Shaping a nanobody to the helices and loops of an extradiol dioxygenase

How can a small protein grip a surface where charged side chains, nonpolar side chains and bare backbone lie close together? Charged and polar groups need partners to replace the water they lose, while nonpolar groups need a close fit. That is the problem posed by this site on an extradiol dioxygenase from a Chloroflexota bacterium. Nothing here was tested at the bench: all structures and effects on binding are a model's predictions.

Target sequence: MSGLISGAHVMIFSRDPEADRTFFKDVLGLDSVDSGAGWLIFALPPTEVGIHPTDEAEHHQLYLLCEDIETTARELAGKGVLLKRPFDEARWGRVTEITLPGGGRIGLYQAKHPLAHRRTESSAAQR

Starting nanobody: QVQLQESGGGLVQAGGSLRLSCAASGNVSSLYIYGWYRQAPGKEREFVAAISSRGITNYADSVKGRFTISRDNAKNTVYLQMNSLKPEDTAVYYCASNYGKYWGQGTQVTVSS

The predicted pose of the binder on its target:
Amino acid sequence: MSGLISGAHVMIFSRDPEADRTFFKDVLGLDSVDSGAGWLIFALPPTEVGIHPTDEAEHHQLYLLCEDIETTARELAGKGVLLKRPFDEARWGRVTEITLPGGGRIGLYQAKHPLAHRRTESSAAQR
Amino acid sequence: QVQLQESGGGLVQAGGSLRLSCAASGNVSSLYIYGWYRQAPGKEREFVAAISSRGITNYADSVKGRFTISRDNAKNTVYLQMNSLKPEDTAVYYCASNYGKYWGQGTQVTVSS
């Protein structure tokens, strides 16, 4: 059953897709493929999914992970990326929001828990 | 190749106003976001305001409500309207595009107390 899913594809619906792609290309420096006519699809670093309870309508959120949120936020701010201040502190991590140039928001967090994709990679390498 | 040229800087008294212009030339069709940045003597360069190709704007907290960024796509020009200027706004103001892929040479703004 380990072969049922081969990856995940995250969609951000943007009011200004070219500006948002510029963020992923030029600020984050992510590799991409062109799916046609400049519609770039970016390779994210390895990801994980958490299932959090809610009493509200069901929804999804995207958080980008970083090793050191203070360093990452400083570098992003120097490039003109808006981040929510102050950072939120939680038992699972330190968190902020990035305002994308198209006006949408995505999360940025430094985890205080073991990362699932690192364990999965380590388990695969132990064969 | 892209060139950015700022203009409109100068000396102004506190409480006054200035309007900066940034004219873009060259391969301007590849420019999807413009920003204004500033650098005061002895300080690091800091973000001021940005505008996307669809006109979505973002501002640093220190300038919200006082500065307005706008653009004229027909002229490939971006503007920064600076109102209620304070001495701490004194800096060289730089136009940049695509998060600093291209930079102008800067224009001096001096706000006297």
């Amino acid at each position: 059953m380990s072969g049922l899913i081969s990856g995940a594809h995250v969609m951000i619906f943007s009011r200004d897709p070219e500006a948002d792609r510029t963020f992923f290309k030029d600020v984050l420096g992510l590799d991409s493929v062109d799916s046609g006519a400049g519609w770039l699809i970016f390779a994210l670093p390895p990801t994980e999914v958490g299932i959090h309870p809610t009493d509200e309508a069901e929804h999804h959120q995207l958080y980008l992970l970083c090793e050191d949120i203070e360093t990452t936020a400083r570098e992003l701010a120097g490039k003109g990326v808006l981040l929510k201040r102050p950072f939120d502190e939680a038992r699972w991590g330190r968190v902020t929001e990035i305002t994308l140039p198209g006006g949408g928001r995505i999360g940025l967090y430094q985890a205080k828990h073991p990362l699932a994709h690192r364990r999965t990679e380590s388990s695969a390498a132990q064969r | 190749q892209v060139q950015l040229q700022e203009s409109g800087g100068g000396l102004v008294q506190a409480g006054g106003s200035l309007r900066l212009s940034c004219a873009a030339s060259g391969n301007v069709s590849s420019l999807y976001i413009y920003g204004w940045y500033r650098q005061a003597p002895g300080k690091e360069r800091e973000f001021v305001a940005a505008i996307s190709s669809r006109g979505i704007t973002n501002y640093a907290d220190s300038v919200k409500g006082r500065f307005t960024i706008s653009r004229d796509n027909a002229k490939n020009t971006v503007y920064l309207q600076m109102n209620s200027l304070k001495p701490e706004d004194t800096a060289v103001y730089y136009c940049a595009s695509n998060y600093g892929k291209y930079w102008g040479q800067g224009t001096q703004v001096t706000v006297s107390s």

Numbering runs sequentially along each chain and follows no antibody scheme. On the target, helices supply Glu18, Ala19, Thr22, Phe23, Lys25, Asp26, Val27, Gly78 and Lys79, while loops supply Arg15, Asp16, Gly80, Val81, Leu82, Pro101 and Gly102. The nanobody meets them with its three binding loops, CDR1 to CDR3, and its framework residues Tyr37 and Phe47.

All substitutions are in the nanobody. Each design is built on and compared with the parent sequence, the best so far, and its substitutions are carried forward only if it ranks higher.

What does Val28Thr/Ser53Phe do? Val28 in CDR1 has no lasting contact with the target, while Ser53 in CDR2 hydrogen-bonds to target Asp16 through both side chain and backbone.

Prediction: The design ranks higher and becomes the parent sequence. Thr28 stays clear of the target, and Phe53 keeps only the backbone bond. The serine hydroxyl seems dispensable, but the contacts do not explain the gain.

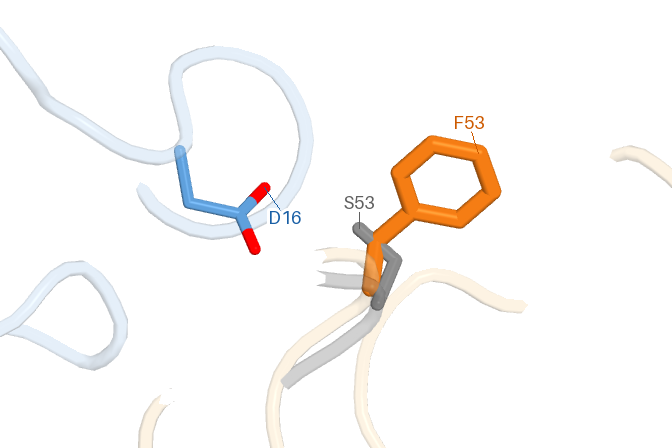
Ser53Phe beside target Asp16, with the old side chain in gray, the new one in orange and target residues in blue. Each close-up shows one of several predicted models, with close polar atoms joined by dashes; the text follows the consensus of the predictions, so the two can differ.

How does Tyr32His/Arg54Tyr fare? Tyr32 in CDR1 rests against target Glu18, and Arg54 in CDR2 lies against target Asp16, bonding to it through the backbone.

Prediction: It ranks far lower, with no reliable binding arrangement. Losing a positive charge beside aspartate could be costly, as could shrinking the ring at 32.

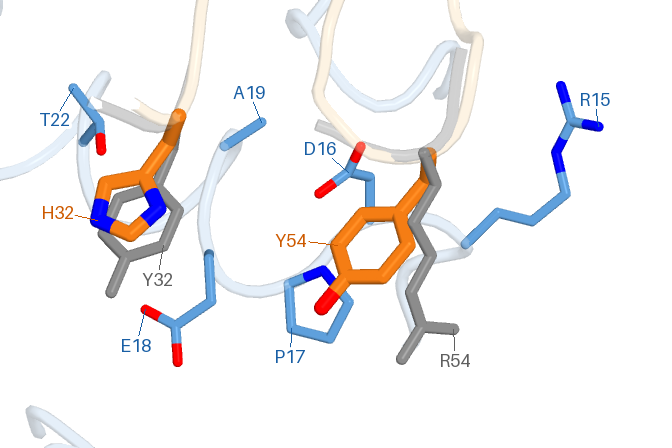
Tyr32His/Arg54Tyr laid onto the parent's pose, near target Arg15, Asp16 and Glu18.

What follows from Phe53Tyr/Asn58Trp/Tyr59Thr, all in CDR2? Phe53 makes its backbone bond to target Asp16, Asn58 touches target Leu82, and Tyr59 only grazes that leucine.

Prediction: The predicted effect is positive, making this the parent sequence. Trp58 covers target Leu82 and Pro101 and hydrogen-bonds to the backbone of Gly80, while Tyr53 and Thr59 behave like their predecessors. Binder Arg54 gains a bond to the backbone of target Arg15, although Phe47, Ser52 and Ile56 lose some packing. Tryptophan plausibly helps by combining a broad nonpolar face with a hydrogen-bond donor, but its share is not isolated.

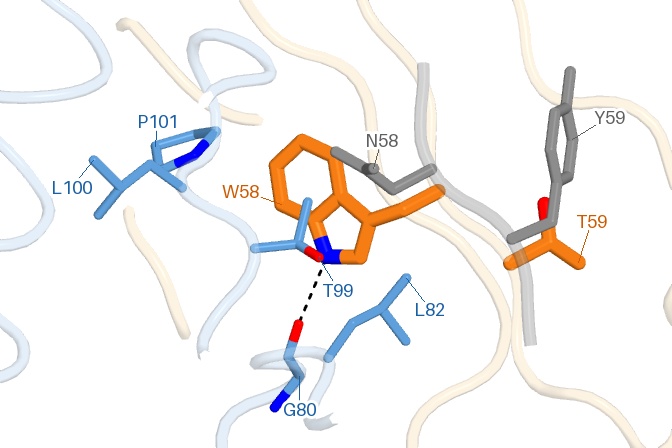
Asn58Trp/Tyr59Thr with target Gly80, Leu82 and Pro101.

Where does Ile56Glu/Tyr99Arg rank? Ile56 in CDR2 sits against target Gly102, and Tyr99 in CDR3 nestles among target Phe23, Val27, Gly80 and Val81.

Prediction: Far lower, and the model cannot place the nanobody with confidence. Both substitutions bring charge to largely nonpolar contacts, where shedding water is probably poorly repaid.

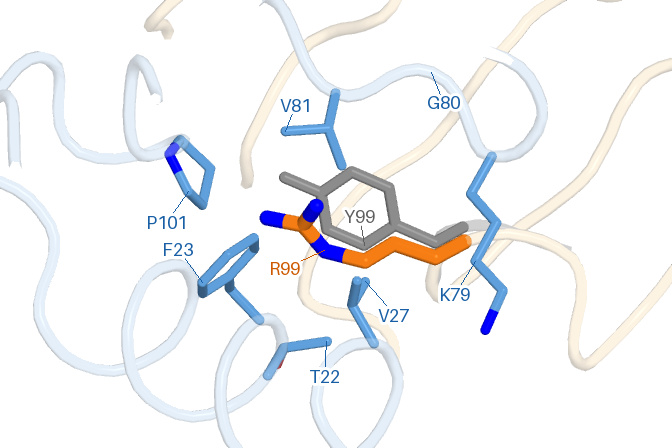
Tyr99Arg overlaid on the parent's pose, among target Phe23, Val27, Gly80 and Val81.

What comes of Tyr32Trp/Asn98Asp/Tyr99Pro? Tyr32 contacts target Glu18, Asn98 in CDR3 touches target Thr22, and Tyr99 occupies the patch around target Phe23.

Prediction: The predicted effect is strongly negative, and no dependable pose emerges. Proline removes the aromatic ring and constrains the loop, while aspartate adds negative charge near target Asp26. Either may matter, as may the extra bulk at 32.

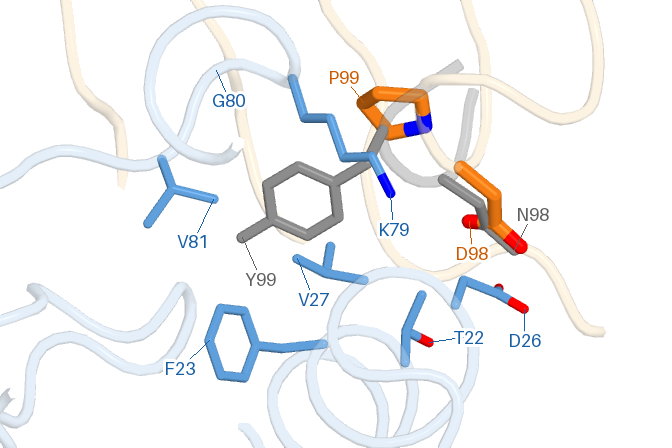
Tyr99Pro/Asn98Asp set on the parent's pose, with target Thr22, Phe23, Asp26 and Val27.

How does Ile33Thr/Ile56Ala/Asn98Tyr compare? Ile33 in CDR1 contacts target Ala19, Thr22 and Pro101. Ile56 meets target Gly102, and Asn98 meets Thr22.

Prediction: This design ranks much lower, its placement uncertain. Both isoleucine sites give up nonpolar surface, and tyrosine may crowd the target helix, so no single cause stands out.

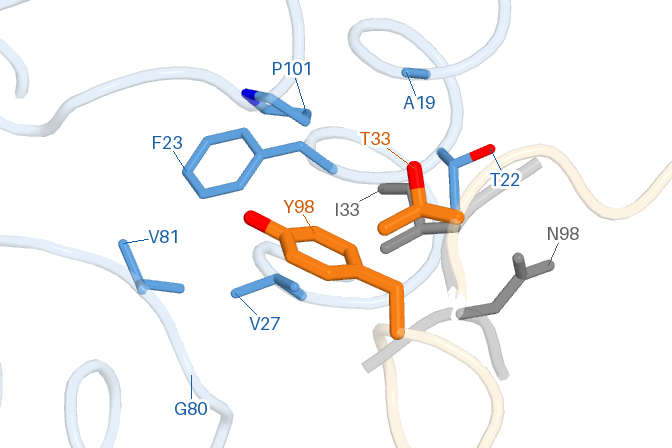
Asn98Tyr/Ile33Thr superposed on the parent's pose, near target Ala19, Thr22 and Pro101.

What happens with Ser52Trp/Tyr53Gly/Arg54Lys? All three CDR2 residues hydrogen-bond to target Asp16, the latter two through their backbones, and Arg54 also bonds to the backbone of target Arg15.

Prediction: The effect is predicted to be sharply negative, leaving no convincing complex. Tryptophan replaces a small hydroxyl partner for the aspartate, and glycine may loosen the loop. Keeping a positive charge at 54 is not enough in this combination.

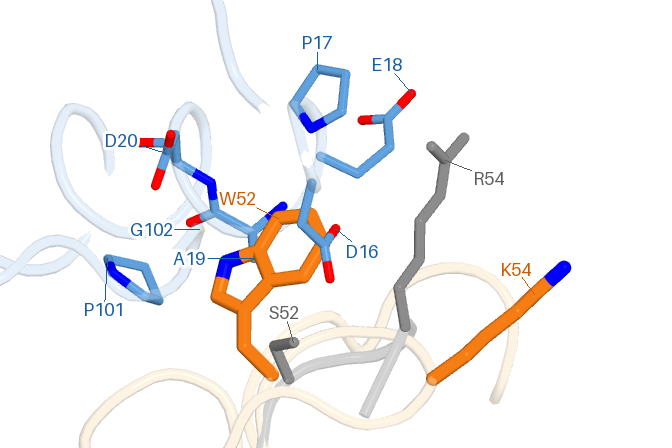
Ser52Trp/Arg54Lys placed on the parent's pose, around target Asp16, Glu18 and Ala19.

What is the effect of Ile56Ser/Tyr99Gln? Ile56 leans on target Gly102, and Tyr99 on target Phe23, Val27, Gly80 and Val81.

Prediction: It is strongly negative, with the binding mode unresolved. Neither replacement is charged, which suggests that losing nonpolar packing at one or both positions is damaging in itself.

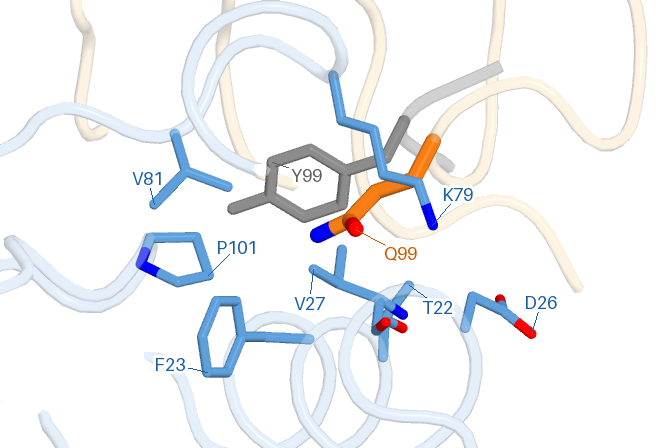
Tyr99Gln laid onto the parent's pose, facing target Phe23, Val27 and Val81.

How does Tyr32Leu/Thr59Asn perform? Tyr32 lies along target Glu18, and Thr59 just brushes target Leu82.

Prediction: It ranks far below the parent sequence. Yet Leu32 still meets Glu18, Asn59 still brushes Leu82, and binder Tyr99 adds contact with target Pro101. These contacts leave the drop unexplained.

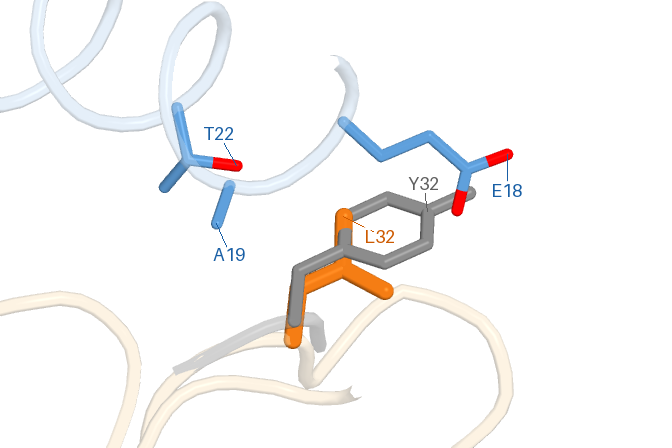
Tyr32Leu beside target Glu18, Ala19 and Thr22.

What does Ile33Arg/Asn98Arg/Lys101Trp bring? Ile33 touches target Ala19, Thr22 and Pro101, and Asn98 shares Thr22. Binder Lys101 in CDR3 forms a salt bridge with target Asp26, though it is also near the like-charged target Lys25.

Prediction: A large negative effect, with no trustworthy pose. The salt-bridging lysine is gone, and long charged side chains probably fit poorly where compact neutral ones sat.

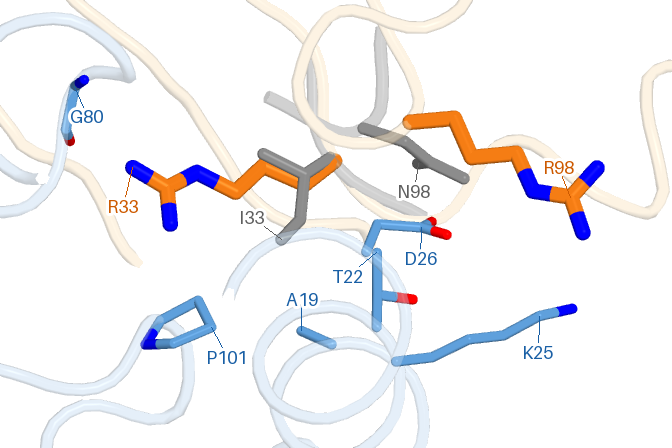
Ile33Arg/Asn98Arg overlaid on the parent's pose, near target Ala19, Thr22, Asp26 and Pro101.

Where does Tyr32Asn/Ile56Leu/Tyr99Lys land? The outgoing residues contact target Glu18, Gly102 and the Phe23 patch, respectively.

Prediction: It ranks much lower, and the model settles on no clear arrangement. Lysine at 99 again puts charge against nonpolar residues, a likely penalty that prevents judging the milder leucine swap separately.

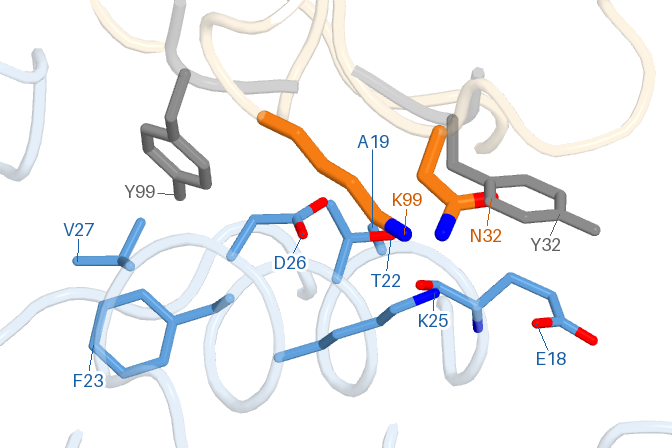
Tyr99Lys/Tyr32Asn set on the parent's pose, with target Glu18, Phe23 and Val27.

What results from Ile33Val/Tyr53Leu/Tyr99Phe? Ile33 spans target Ala19, Thr22 and Pro101, Tyr53 bonds through its backbone to target Asp16, and Tyr99 sits against target Phe23, Val27, Gly80 and Val81.

Prediction: The design ranks higher and takes over as the parent sequence. Val33 retains only Ala19, while Phe99 keeps the tyrosine's contacts and adds Thr22 and Pro101. Leu53 has no persistent contact, and binder Arg54 loses its backbone bond to Asp16. A ring without a hydroxyl may suit this nonpolar patch, with the smaller valine making room, although the substitutions cannot be credited individually.

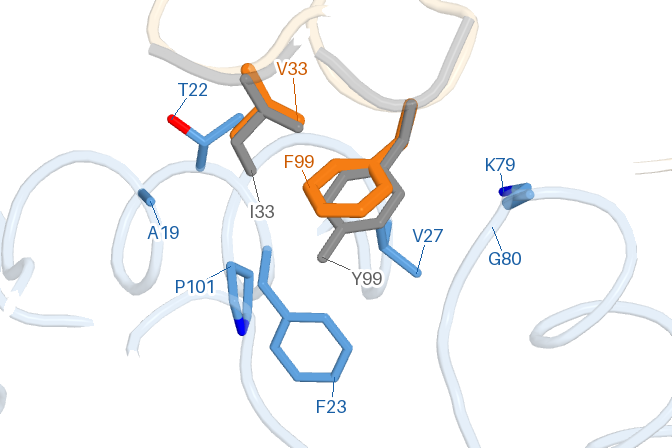
Tyr99Phe/Ile33Val among target Ala19, Thr22, Phe23, Val27 and Pro101.

How does Ser52Asn/Trp58Lys rank? Ser52 hydrogen-bonds to target Asp16, while Trp58 covers target Leu82 and Pro101 and bonds to the Gly80 backbone.

Prediction: Far lower, without a credible docked structure. Lysine can donate hydrogen bonds but lacks tryptophan's flat face, and asparagine may be too long for the serine's place.

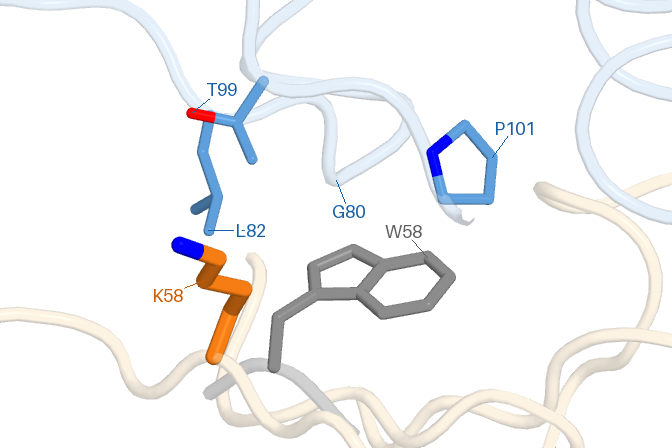
Trp58Lys near target Gly80, Leu82 and Pro101.

What does Ile56Trp/Trp58Ser/Thr59Phe do? Ile56 meets target Gly102, Trp58 engages target Gly80, Leu82 and Pro101, and Thr59 skims Leu82.

Prediction: The predicted effect is strongly negative. Trp56 contacts Pro101 instead of Gly102, Ser58 keeps the Gly80 bond but loses the packing, and Phe59 still only skims Leu82. Binder Phe47 gains target Gly78 and Lys79, while Phe99 loses Gly80. The hydrogen bond at 58 and a ring moved to 56 apparently cannot replace the original fit.

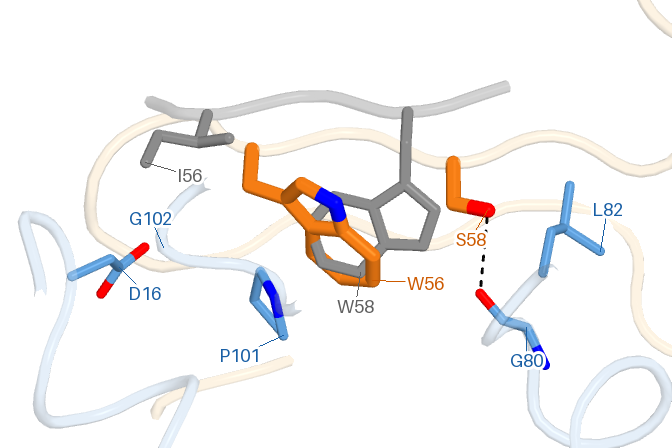
Trp58Ser/Ile56Trp with target Gly80, Leu82, Pro101 and Gly102.

What follows from Val33Phe/Ser52Asn/Thr59Tyr? Val33 touches target Ala19, Ser52 bonds to target Asp16, and Thr59 is at the edge of target Leu82.

Prediction: The design ranks much lower and cannot be positioned reliably. Phenylalanine may be too bulky at 33. Ser52Asn also comes under suspicion again, this time with Trp58 intact, but is never tested alone.

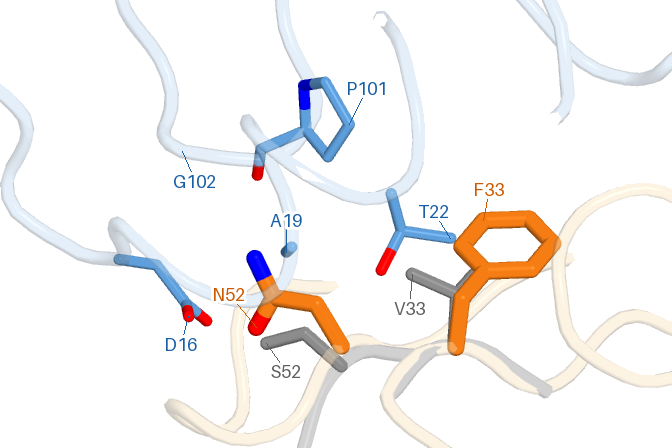
Ser52Asn/Val33Phe superposed on the parent's pose, near target Asp16, Ala19 and Thr22.

How does Tyr32Phe/Phe99Asp/Lys101Arg fare? Tyr32 contacts target Glu18, Phe99 fills the patch around target Phe23, and Lys101 pairs with target Asp26 near Lys25.

Prediction: A strongly negative effect, with the pose in doubt. The substitutions at 32 and 101 are conservative, so the likeliest cause is a carboxylate replacing the ring in a nonpolar patch.

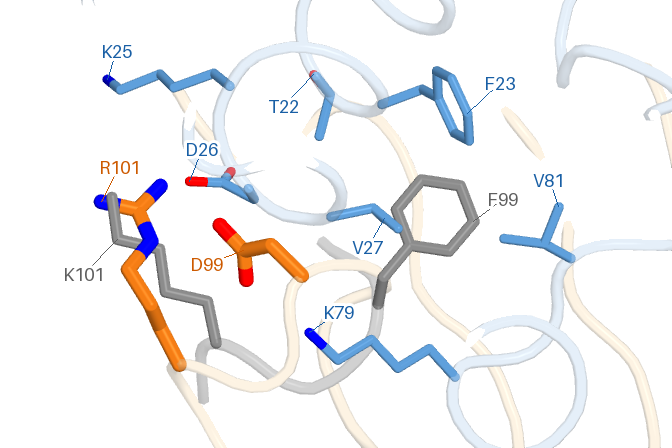
Phe99Asp/Lys101Arg laid onto the parent's pose, with target Phe23, Lys25, Asp26 and Val27.

The best design overall is the one produced by Ile33Val/Tyr53Leu/Tyr99Phe. It carries Val28Thr/Ile33Val/Ser53Leu/Asn58Trp/Tyr59Thr/Tyr99Phe relative to the start, ranks far higher than that sequence and has a confidently predicted interface.

Final nanobody: QVQLQESGGGLVQAGGSLRLSCAASGNTSSLYVYGWYRQAPGKEREFVAAISLRGITWTADSVKGRFTISRDNAKNTVYLQMNSLKPEDTAVYYCASNFGKYWGQGTQVTVSS

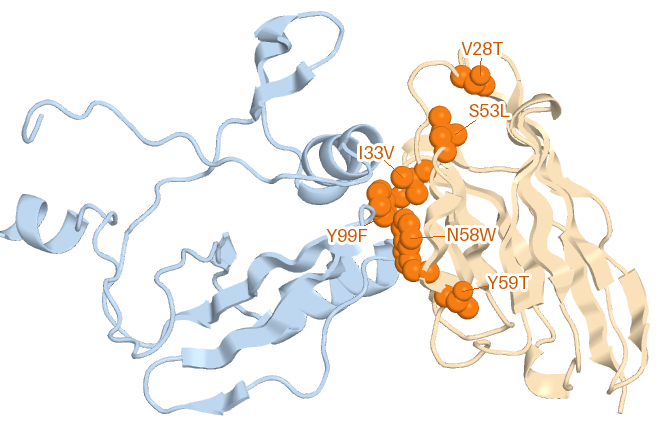
The final complex, with the target in pale blue, the nanobody in pale orange and side chains that differ from the start as orange spheres.

What does this target want from a binder? The predictions favor two aromatic anchors: phenylalanine at binder position 99, against target Thr22, Phe23, Val27, Gly80, Val81 and Pro101, and tryptophan at 58, covering target Leu82 and Pro101 while bonding to the Gly80 backbone. Around them they favor modest aliphatic side chains, with Val33 at target Ala19 and Ile56 at target Gly102. The framework adds Tyr37, bonded to the backbone of target Lys79, and Phe47 against target Gly80.

At the polar rim, the predictions favor keeping the small hydroxyl of Ser52 and the long Arg54 at target Asp16, Tyr32 at target Glu18, Asn98 at target Thr22, and the Lys101 salt bridge to target Asp26. Position 53 accepts varied side chains, and 59 contributes little direct contact. The predictions argue against charged, small polar or proline residues at 99, removing the ring at 58, and adding bulk at 33, 52 or 98. Because every design combines substitutions, these preferences are inferences from patterns, and real binding remains untested.